The target was DNA-directed RNA polymerase subunit omega from Fusobacteriia.

Target sequence: MKTKVTYDELLEKIPNKYKLAMTLGKRYGQLVAGETPLIKARKKETKAEIASREVLEGKVELVRVTTEG

Starting nanobody, numbered sequentially like the target: QVQLVESGGGPVEAGGSLRLSCAASGRTFSIQVMAWFRQAPGKEREFLSVLVPAIGLISIADSVKGRFTMSRDPAKITVYLQMNGLKPEDTAVYYCAAFSMRRIPGTSEHEFYLDWGQGTQVTVSS

Structure prediction before any mutation:
């Protein structure tokens, strides 16, 4: 069971499934590449969990739909 | 960059099924998101489904929910679109897209790019 950020919570924050996925994917990749978290990471929190929580907390700039063609 | 090849399209009768495949090659380890879109003649590209592998997220557009499903081959960077209950309105070119990270040459910074396949035609006859 996922005890942290849920998909439903994320979708309420960003009510566009494609935009949400692109934003999460982008932020995950940035964290993997070594960018500093925009929030204080919790004990044993994975980069995927950090990215999800950053998006939920409104810390991450949304991927623009129109720039994707 | 990532190269994408769609397959599995073709003519099908209304009510029928097709399974589309998208095989990715190149810098596949850098892929963050894969998605399916379609474009009917004279219309804008329409989002169908998306996969974010790192978090196990698969989402399907409401317009095709219950009829289309997206899946992946765990052994490869290949995604599928299973299309059931096809209607003439589903006639379109179906595209696979990959959103990937790449390093900006000469720096330690990264940018993200969206790559598209060539598309595969699905034609649903009544």
């Amino acid at each position: 069971m996922k005890t942290k950020v849920t998909y439903d919570e994320l979708l309420e924050k960003i009510p566009n499934k494609y935009k949400l996925a692109m934003t999460l994917g982008k932020r995950y990749g940035q964290l993997v590449a070594g960018e500093t978290p925009l929030i204080k990471a919790r004990k044993k929190e994975t980069k995927a969990e950090i990215a999800s929580r950053e998006v939920l907390e409104g810390k991450v700039e949304l991927v623009r739909v129109t720039t994707e063609g | 960059q990532v190269q994408l090849v769609e397959s599995g399209g073709g003519p099908v009768e209304a009510g029928g099924s097709l399974r589309l495949s998208c095989a990715a090659s190149g810098r596949t380890f850098s892929i963050q998101v894969m998605a399916w879109f379609r474009q009917a003649p004279g219309k804008e590209r329409e989002f169908l489904s998306v996969l974010v592998p790192a978090i196990g997220l698969i989402s399907i557009a409401d317009s095709v929910k219950g009829r289309f499903t997206m899946s992946r081959d765990p052994a490869k960077i290949t995604v599928y679109l299973q299309m059931n209950g096809l209607k003439p309105e589903d006639t379109a070119v179906y595209y696979c897209a990959a959103f990937s990270m790449r390093r900006i040459p000469g720096t330690s910074e990264h940018e993200f790019y969206l790559d598209w396949g060539q598309g595969t035609q699905v034609t649903v006859s009544s």

All structures and effects of sequence changes were computed, not measured.

The first mutant carried tyrosine in place of the binder's Val52, a CDR2 residue that lay against target Ala21. Introduced into the binder, it gave a predicted affinity that was severely compromised. No reliable complex emerged, probably because a position so close to the target helix had no room for an aromatic ring.

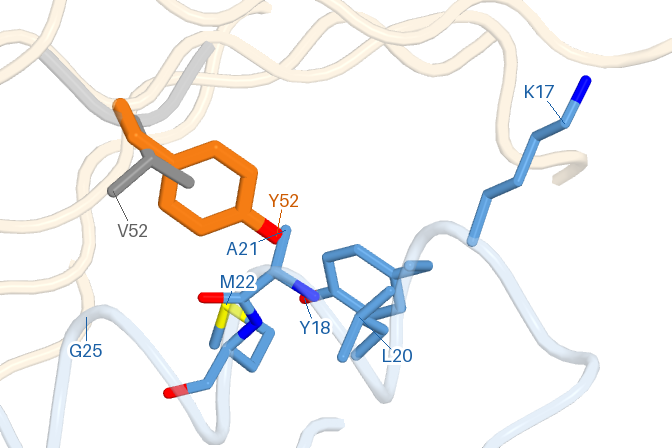
Tyrosine (orange) in place of Val52 (gray), laid onto the earlier design's pose near target Ala21 and Met22 (blue). Here and below, any dashes link polar atoms that lie close in one sampled model; the text follows the consensus of the predictions, so the two can differ.

The next mutant had valine in place of Ala54 and arginine in place of Ser59, both in CDR2. Ala54 had touched target Tyr28, while Ser59 had hydrogen-bonded to target Tyr7 and rested on Lys17. The computed call was that binding was sharply down. The binder could not be placed with confidence. Both side chains were larger, and arginine would bring positive charge toward Lys17, but either could have been responsible.

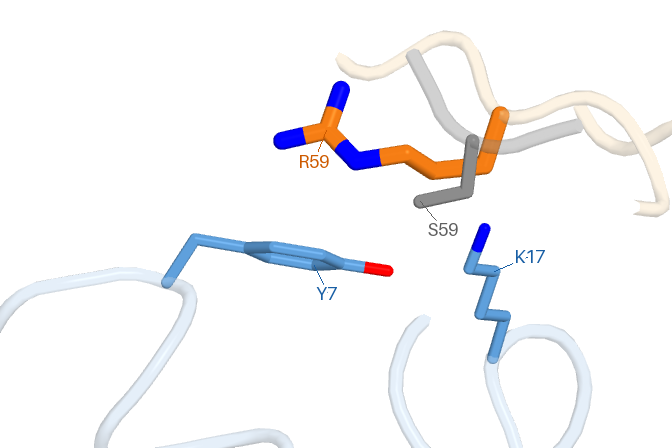
Arginine in place of Ser59, with target Tyr7 and Lys17.

In CDR3, glutamine was put in place of Phe99 and valine in place of Tyr113. Phe99 had contacted target Met22 and Lys26; Tyr113 had no lasting contact. This mutant was predicted to be much better able to bind the target, and it became the best design so far. Gln99 stayed against Met22 and hydrogen-bonded to its backbone, while Val113 remained off the target. A slimmer, polar residue may have suited position 99, although valine could have helped by reshaping the loop.

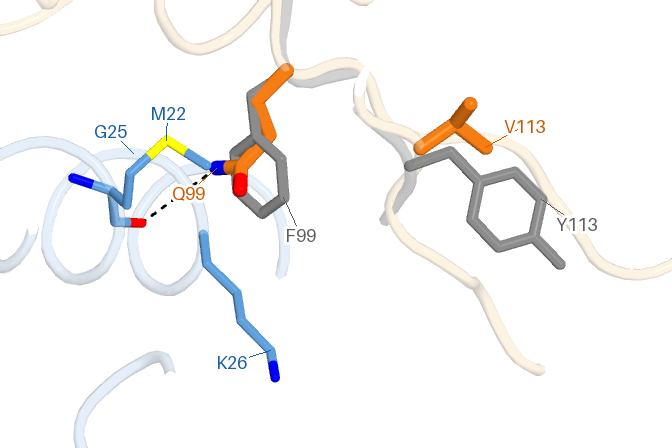
Glutamine and valine in place of Phe99 and Tyr113, with target Met22, Gly25 and Lys26.

Tyrosine was then tried in place of Leu57, a CDR2 residue that leaned on target Tyr7. With it, the modelled binder gripped the target worse than the best design so far. Tyr57 reached Leu10 and Leu24 as well as Tyr7, so wider contact was not enough. The rigid ring may have fitted this nonpolar patch less comfortably than leucine.

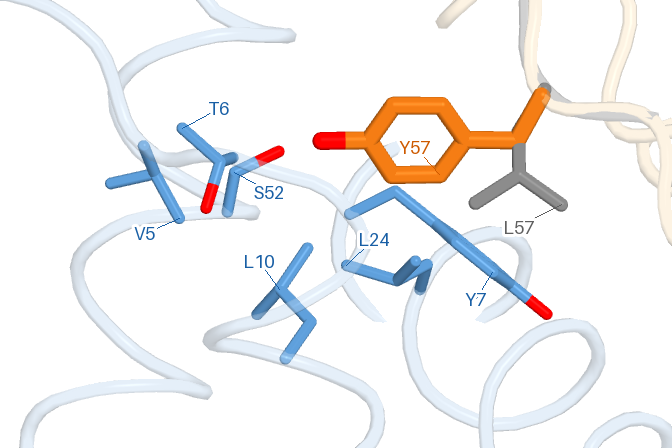
Tyrosine in place of Leu57, with target Tyr7, Leu10 and Leu24.

Another mutant had tryptophan in place of Phe112, which lay in CDR3 against target Lys26 and Gln30. Our model estimated that this boosted binding, and the replacement was kept. Trp112 covered target Met22, Gly25 and Lys26. Binder Gln32 gained contact with target Tyr28, and binder Met101 with Lys26, although Gln99 lost its hydrogen bond. Glycine leaves a helix surface exposed, and the broad indole ring probably filled the hollow at Gly25 better.

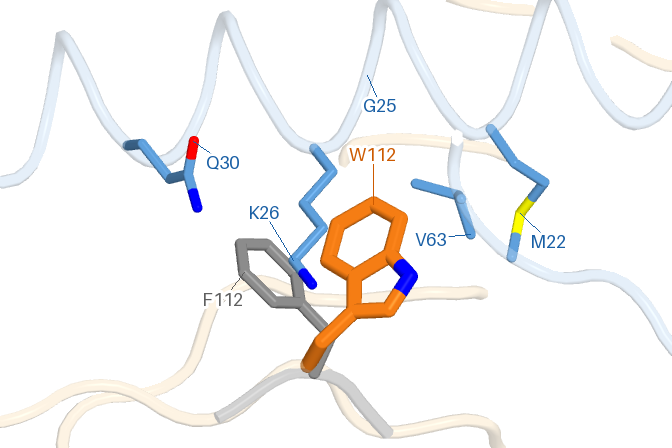
Tryptophan in place of Phe112, with target Met22, Gly25, Lys26 and Gln30.

The next mutant combined asparagine in place of Gln32, leucine in place of Ala54 and threonine in place of Ser59. Gln32, in CDR1, had spanned target Gly25, Tyr28 and Gly29; Ala54 had met Tyr28, and Ser59 had met Tyr7 and Lys17. It seemed that the set left predicted affinity far lower. No dependable pose was found. Shorter reach at 32 or crowding at 54 or 59 could each have contributed.

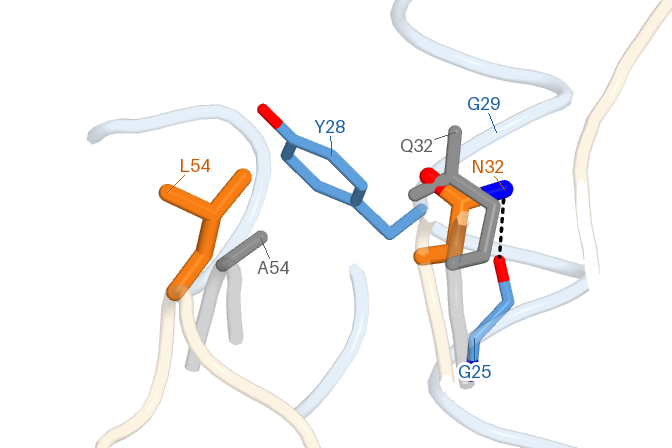
Asparagine and leucine in place of Gln32 and Ala54, with target Gly25, Tyr28 and Gly29.

Tryptophan in place of Leu57 was paired with glutamine in place of Trp112. Leu57 had touched target Tyr7 and Ala21, and Trp112 the stretch from Met22 to Lys26. Together they gave a computed affinity that was compromised. Trp57 met Tyr7 and Leu24, while Gln112 met Lys26 and Val63 but left Met22 and Gly25. Losing that aromatic cover was a plausible cost, as was another ring at 57.

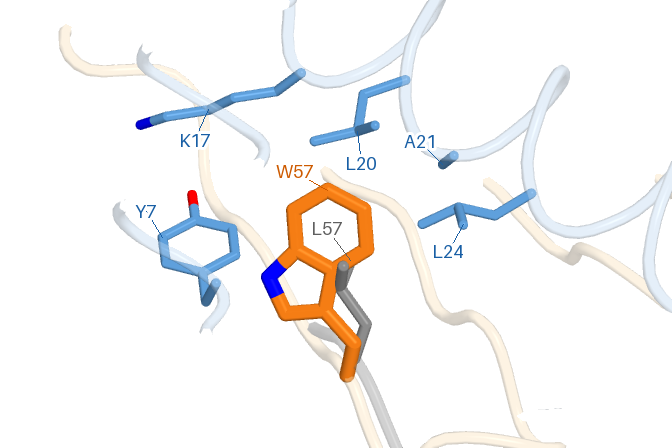
Tryptophan in place of Leu57, with target Tyr7, Ala21 and Leu24.

One mutant put valine in place of both Ala35 and Ile55, with threonine in place of Ser59. Ala35, in CDR1, had only grazed target Tyr18; Ile55, in CDR2, had rested on Leu24; and Ser59 had bonded to Tyr7. Here the prediction was that binding was far down. Val35 pressed on Tyr18, but Val55 left Leu24 and merely brushed Ala48 and Ser52. Thr59 stayed beside Tyr7 and Lys17 without the hydrogen bond, despite its hydroxyl. Binder Val50, Met101 and Trp112 also lost contacts, suggesting a disturbance across the interface.

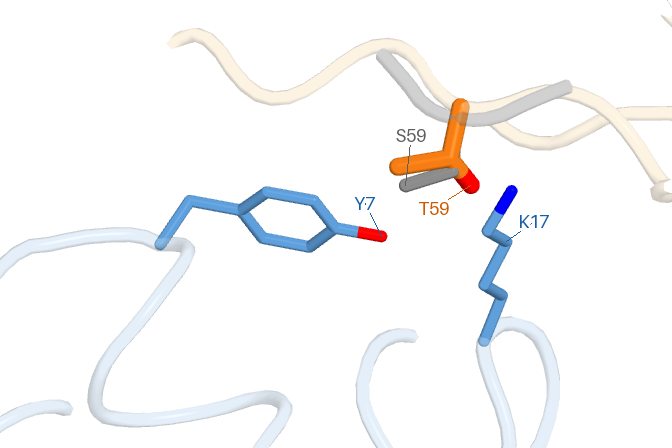
Threonine in place of Ser59, with target Tyr7 and Lys17.

Tyrosine was next placed at two positions, in place of Ala35 at the edge of target Tyr18, and in place of Ser59 beside target Tyr7 and Lys17. The mutant was expected to be much less able to bind the target. Its position on the target was uncertain. One or both rings probably exceeded the space that the small residues had occupied.

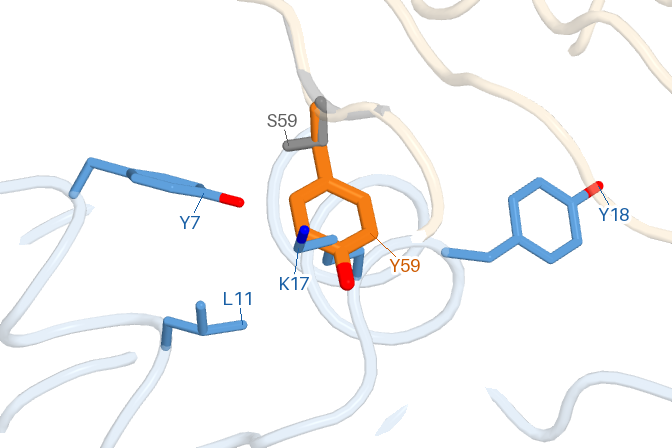
Tyrosine in place of Ser59, laid onto the earlier design's pose near target Tyr7 and Lys17.

Methionine was tried in place of Val50, a CDR2 residue seated on target Tyr18 and Ala21. With it, the binder was predicted to grip the target far worse. No convincing complex formed. Since both residues are nonpolar, the site apparently depended on the compact, branched shape of valine.

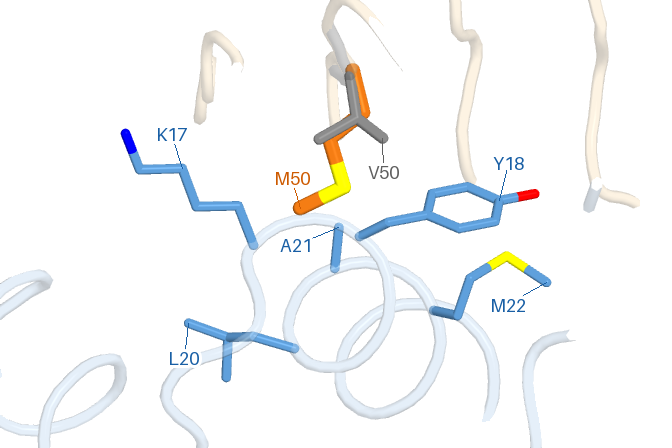
Methionine in place of Val50, laid onto the earlier design's pose near target Tyr18 and Ala21.

A single replacement put isoleucine in place of Ser59, the hydrogen-bond partner of target Tyr7 and neighbor of Lys17. Our model estimated that it greatly diminished binding. Ile59 touched both residues but could not form the bond. Together with the threonine and larger replacements, this suggested that the position needed both a hydroxyl and very little bulk.

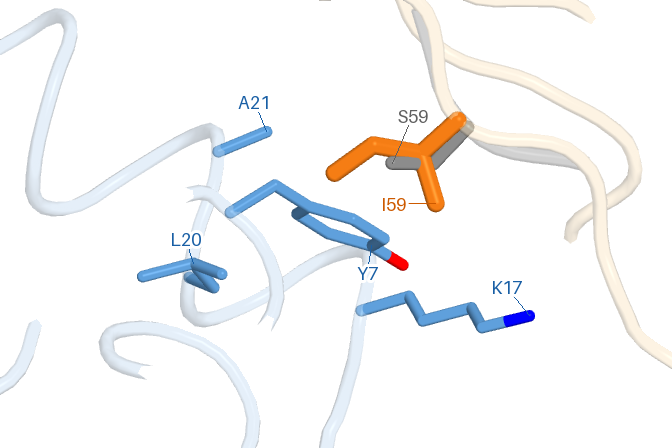
Isoleucine in place of Ser59, with target Tyr7 and Lys17.

Phenylalanine was then put in place of Leu114, a CDR3 residue with no persistent target contact. This appeared to leave computed affinity lower. Phe114 reached target Met22, and binder Gln99 gained a hydrogen bond to target Tyr18. These added contacts did not explain the decline.

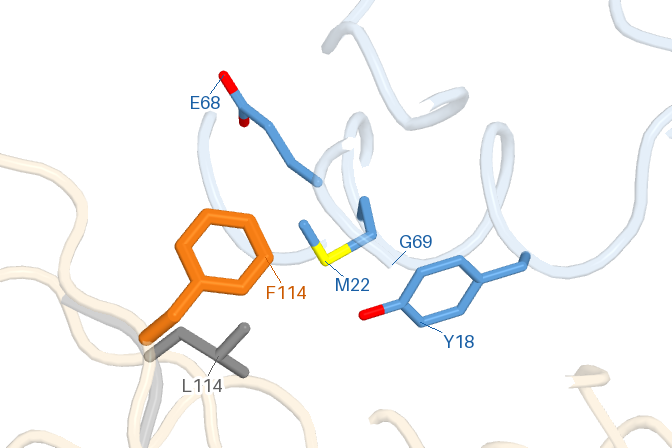
Phenylalanine in place of Leu114, with target Tyr18 and Met22.

The next mutant had asparagine in place of Leu57, which had contacted target Tyr7 and Ala21. Introduced alone, it gave a modelled affinity that was compromised. Asn57 retained only Tyr7. Since both a polar amide and an aromatic ring had fared worse, the patch seemed to prefer a medium-sized aliphatic side chain.

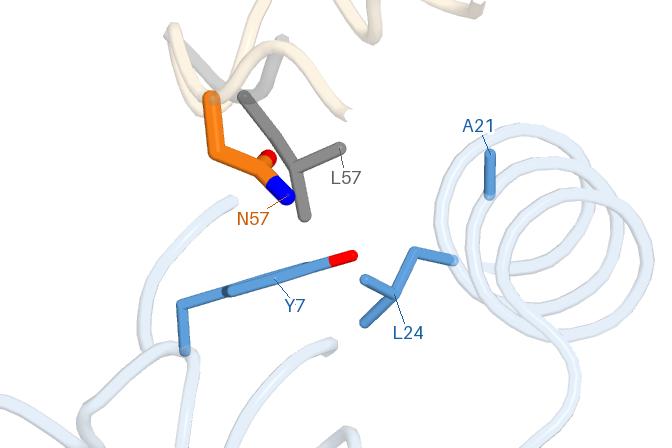
Asparagine in place of Leu57, with target Tyr7, Ala21 and Leu24.

Proline in place of Val50 was combined with tyrosine in place of both Ile55 and Trp112. Val50 had touched target Tyr18 and Ala21, Ile55 had touched Leu24, and Trp112 had covered Met22, Gly25 and Lys26. The call from the model was that binding was steeply down. Tyr55 kept Leu24 and added Ala48, bonding to its backbone. However, Pro50 lost Tyr18, Tyr112 shifted to Lys26 and Gln30, and binder Gln32 lost target Tyr28 and Gly29. Those losses may have outweighed the gains, and proline may also have distorted its strand.

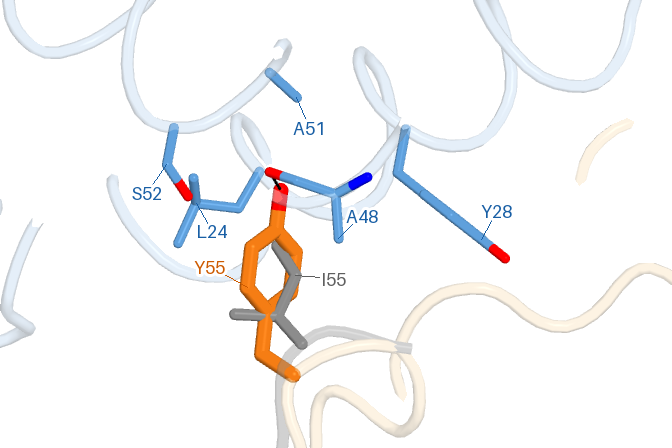
Tyrosine in place of Ile55, with target Leu24, Tyr28 and Ala48.

Another mutant carried phenylalanine in place of Ile55, asparagine in place of Gln99 and glycine in place of Leu114. Ile55 had rested on target Leu24 and Gln99 on Met22, while Leu114 had made no regular contact. It was predicted to be better able to bind the target, and all three replacements were carried forward. Phe55 bridged Leu24, Tyr28 and Ala48, Asn99 stayed on Met22, and Gly114 remained clear of the target. Fuller nonpolar packing at 55 was the most visible explanation, although its contribution was not isolated.

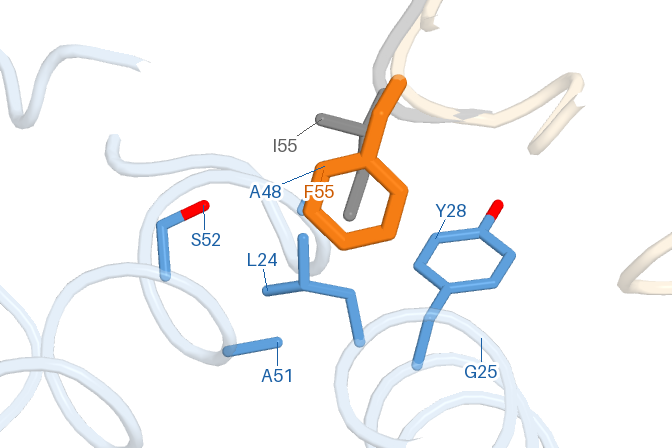
Phenylalanine in place of Ile55, with target Leu24, Tyr28 and Ala48.

Arginine in place of Val50 was then paired with valine in place of Ala54. The old residues had met target Tyr18 and Ala21, and target Tyr28, respectively. With the pair, the computed grip on the target was far worse. No trustworthy arrangement was obtained. A long, charged side chain was probably ill suited to the snug site at 50, and valine may have crowded Tyr28.

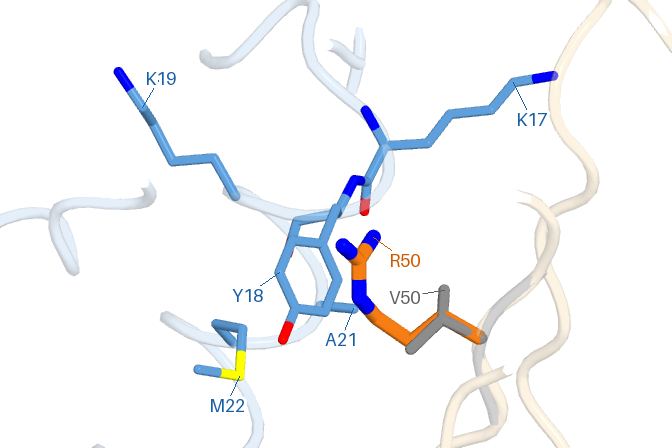
Arginine in place of Val50, laid onto the earlier design's pose near target Tyr18 and Ala21.

The following mutant had proline in place of both Val33 and Ala35 in CDR1, and aspartate in place of Leu57. These had lain against target Met22, the fringe of Tyr18, and Tyr7, respectively. Our model estimated that the set drastically diminished binding. The binding mode was unresolved. Prolines remove backbone hydrogen-bond donors and could have disrupted the strand, while aspartate would put charge on a nonpolar patch.

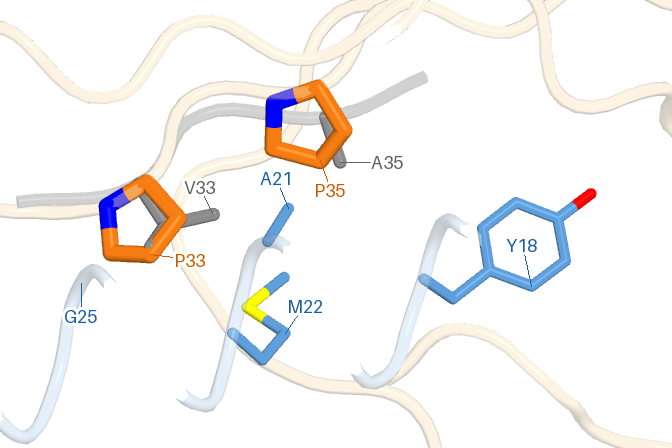
Prolines in place of Val33 and Ala35, with target Tyr18, Ala21 and Met22.

Alanine in place of Val50 came with leucine in place of Ala54 and tyrosine in place of His110. Val50 had contacted target Tyr18 and Ala21, Ala54 had contacted Tyr28, and His110, in CDR3, had touched Ala33. These seemed to leave predicted affinity much lower. The complex could not be modelled reliably. A gap at 50 or excess bulk at 54 would fit the earlier mutants, but the effect of Tyr110 remained unknown.

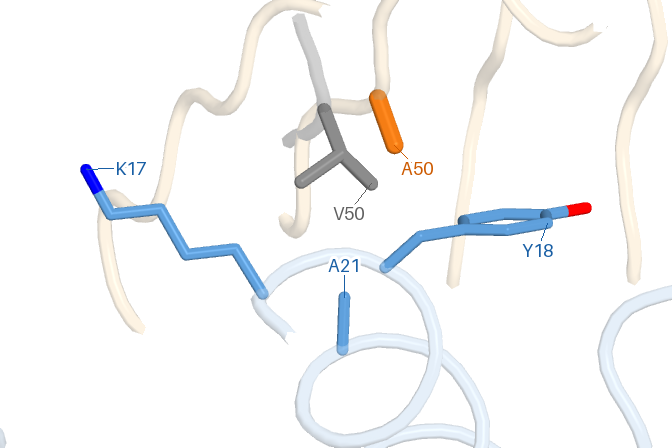
Alanine in place of Val50, with target Lys17, Tyr18 and Ala21.

A further mutant had tryptophan in place of Gln32, isoleucine in place of Phe55 and lysine in place of Asn99. Gln32 had spanned target Gly25, Tyr28 and Gly29; Phe55 had bridged Leu24, Tyr28 and Ala48; and Asn99 had touched Met22. Introduced together, they gave an expected affinity that was compromised. Trp32 and Lys99 kept the same partners, while Ile55 lost Tyr28. That loss, or lysine's charge near target Lys26, may have outweighed new contacts from binder Arg45 to target Thr67 and from Leu57 to target Ala21.

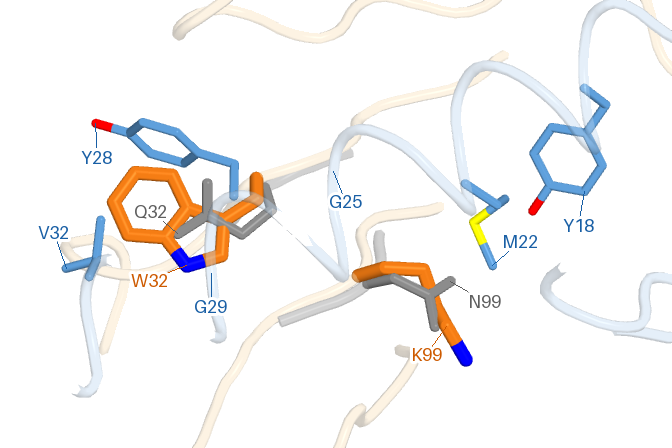
Tryptophan and lysine in place of Gln32 and Asn99, with target Met22, Gly25, Tyr28 and Gly29.

The best design overall differed from the start by Phe55, Asn99, Trp112, Val113 and Gly114. It was predicted to bind far better, with a confidently modelled interface.

Final sequence: QVQLVESGGGPVEAGGSLRLSCAASGRTFSIQVMAWFRQAPGKEREFLSVLVPAFGLISIADSVKGRFTMSRDPAKITVYLQMNGLKPEDTAVYYCAANSMRRIPGTSEHEWVGDWGQGTQVTVSS

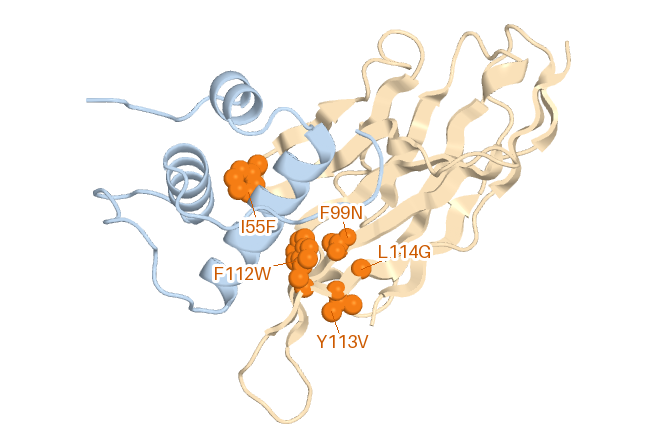
The final complex, with the target pale blue, the binder pale orange and the side chains that differ from the start as orange spheres.

The predictions favored a binder that closely followed the target's helical surface from Lys17 to Ala33. At one end, framework residues Phe37 and Phe47 met target Tyr18, while the Ile60 backbone and the Asp62 carboxylate engaged target Lys17. These were never varied. In CDR2, the preference was for compact valines at 50 and 52 over target Ala21, and for leucine at 57 and serine at 59 against target Tyr7. In CDR3, tryptophan was favored at 112, across target Met22, Gly25 and Lys26.

With less certainty, because they were changed only in combinations, the predictions also favored phenylalanine at 55, alanine at 35 and 54, glutamine at 32 and a small neutral amide at 99. They argued against longer or bulkier side chains at 50, 52 and 59, rings or polar groups at 57, phenylalanine at 114, and probably prolines within the contacting strands. Extra contacts alone did not ensure better predicted binding; the favored side chains appeared to fill the available space while leaving the binder's other anchors in place.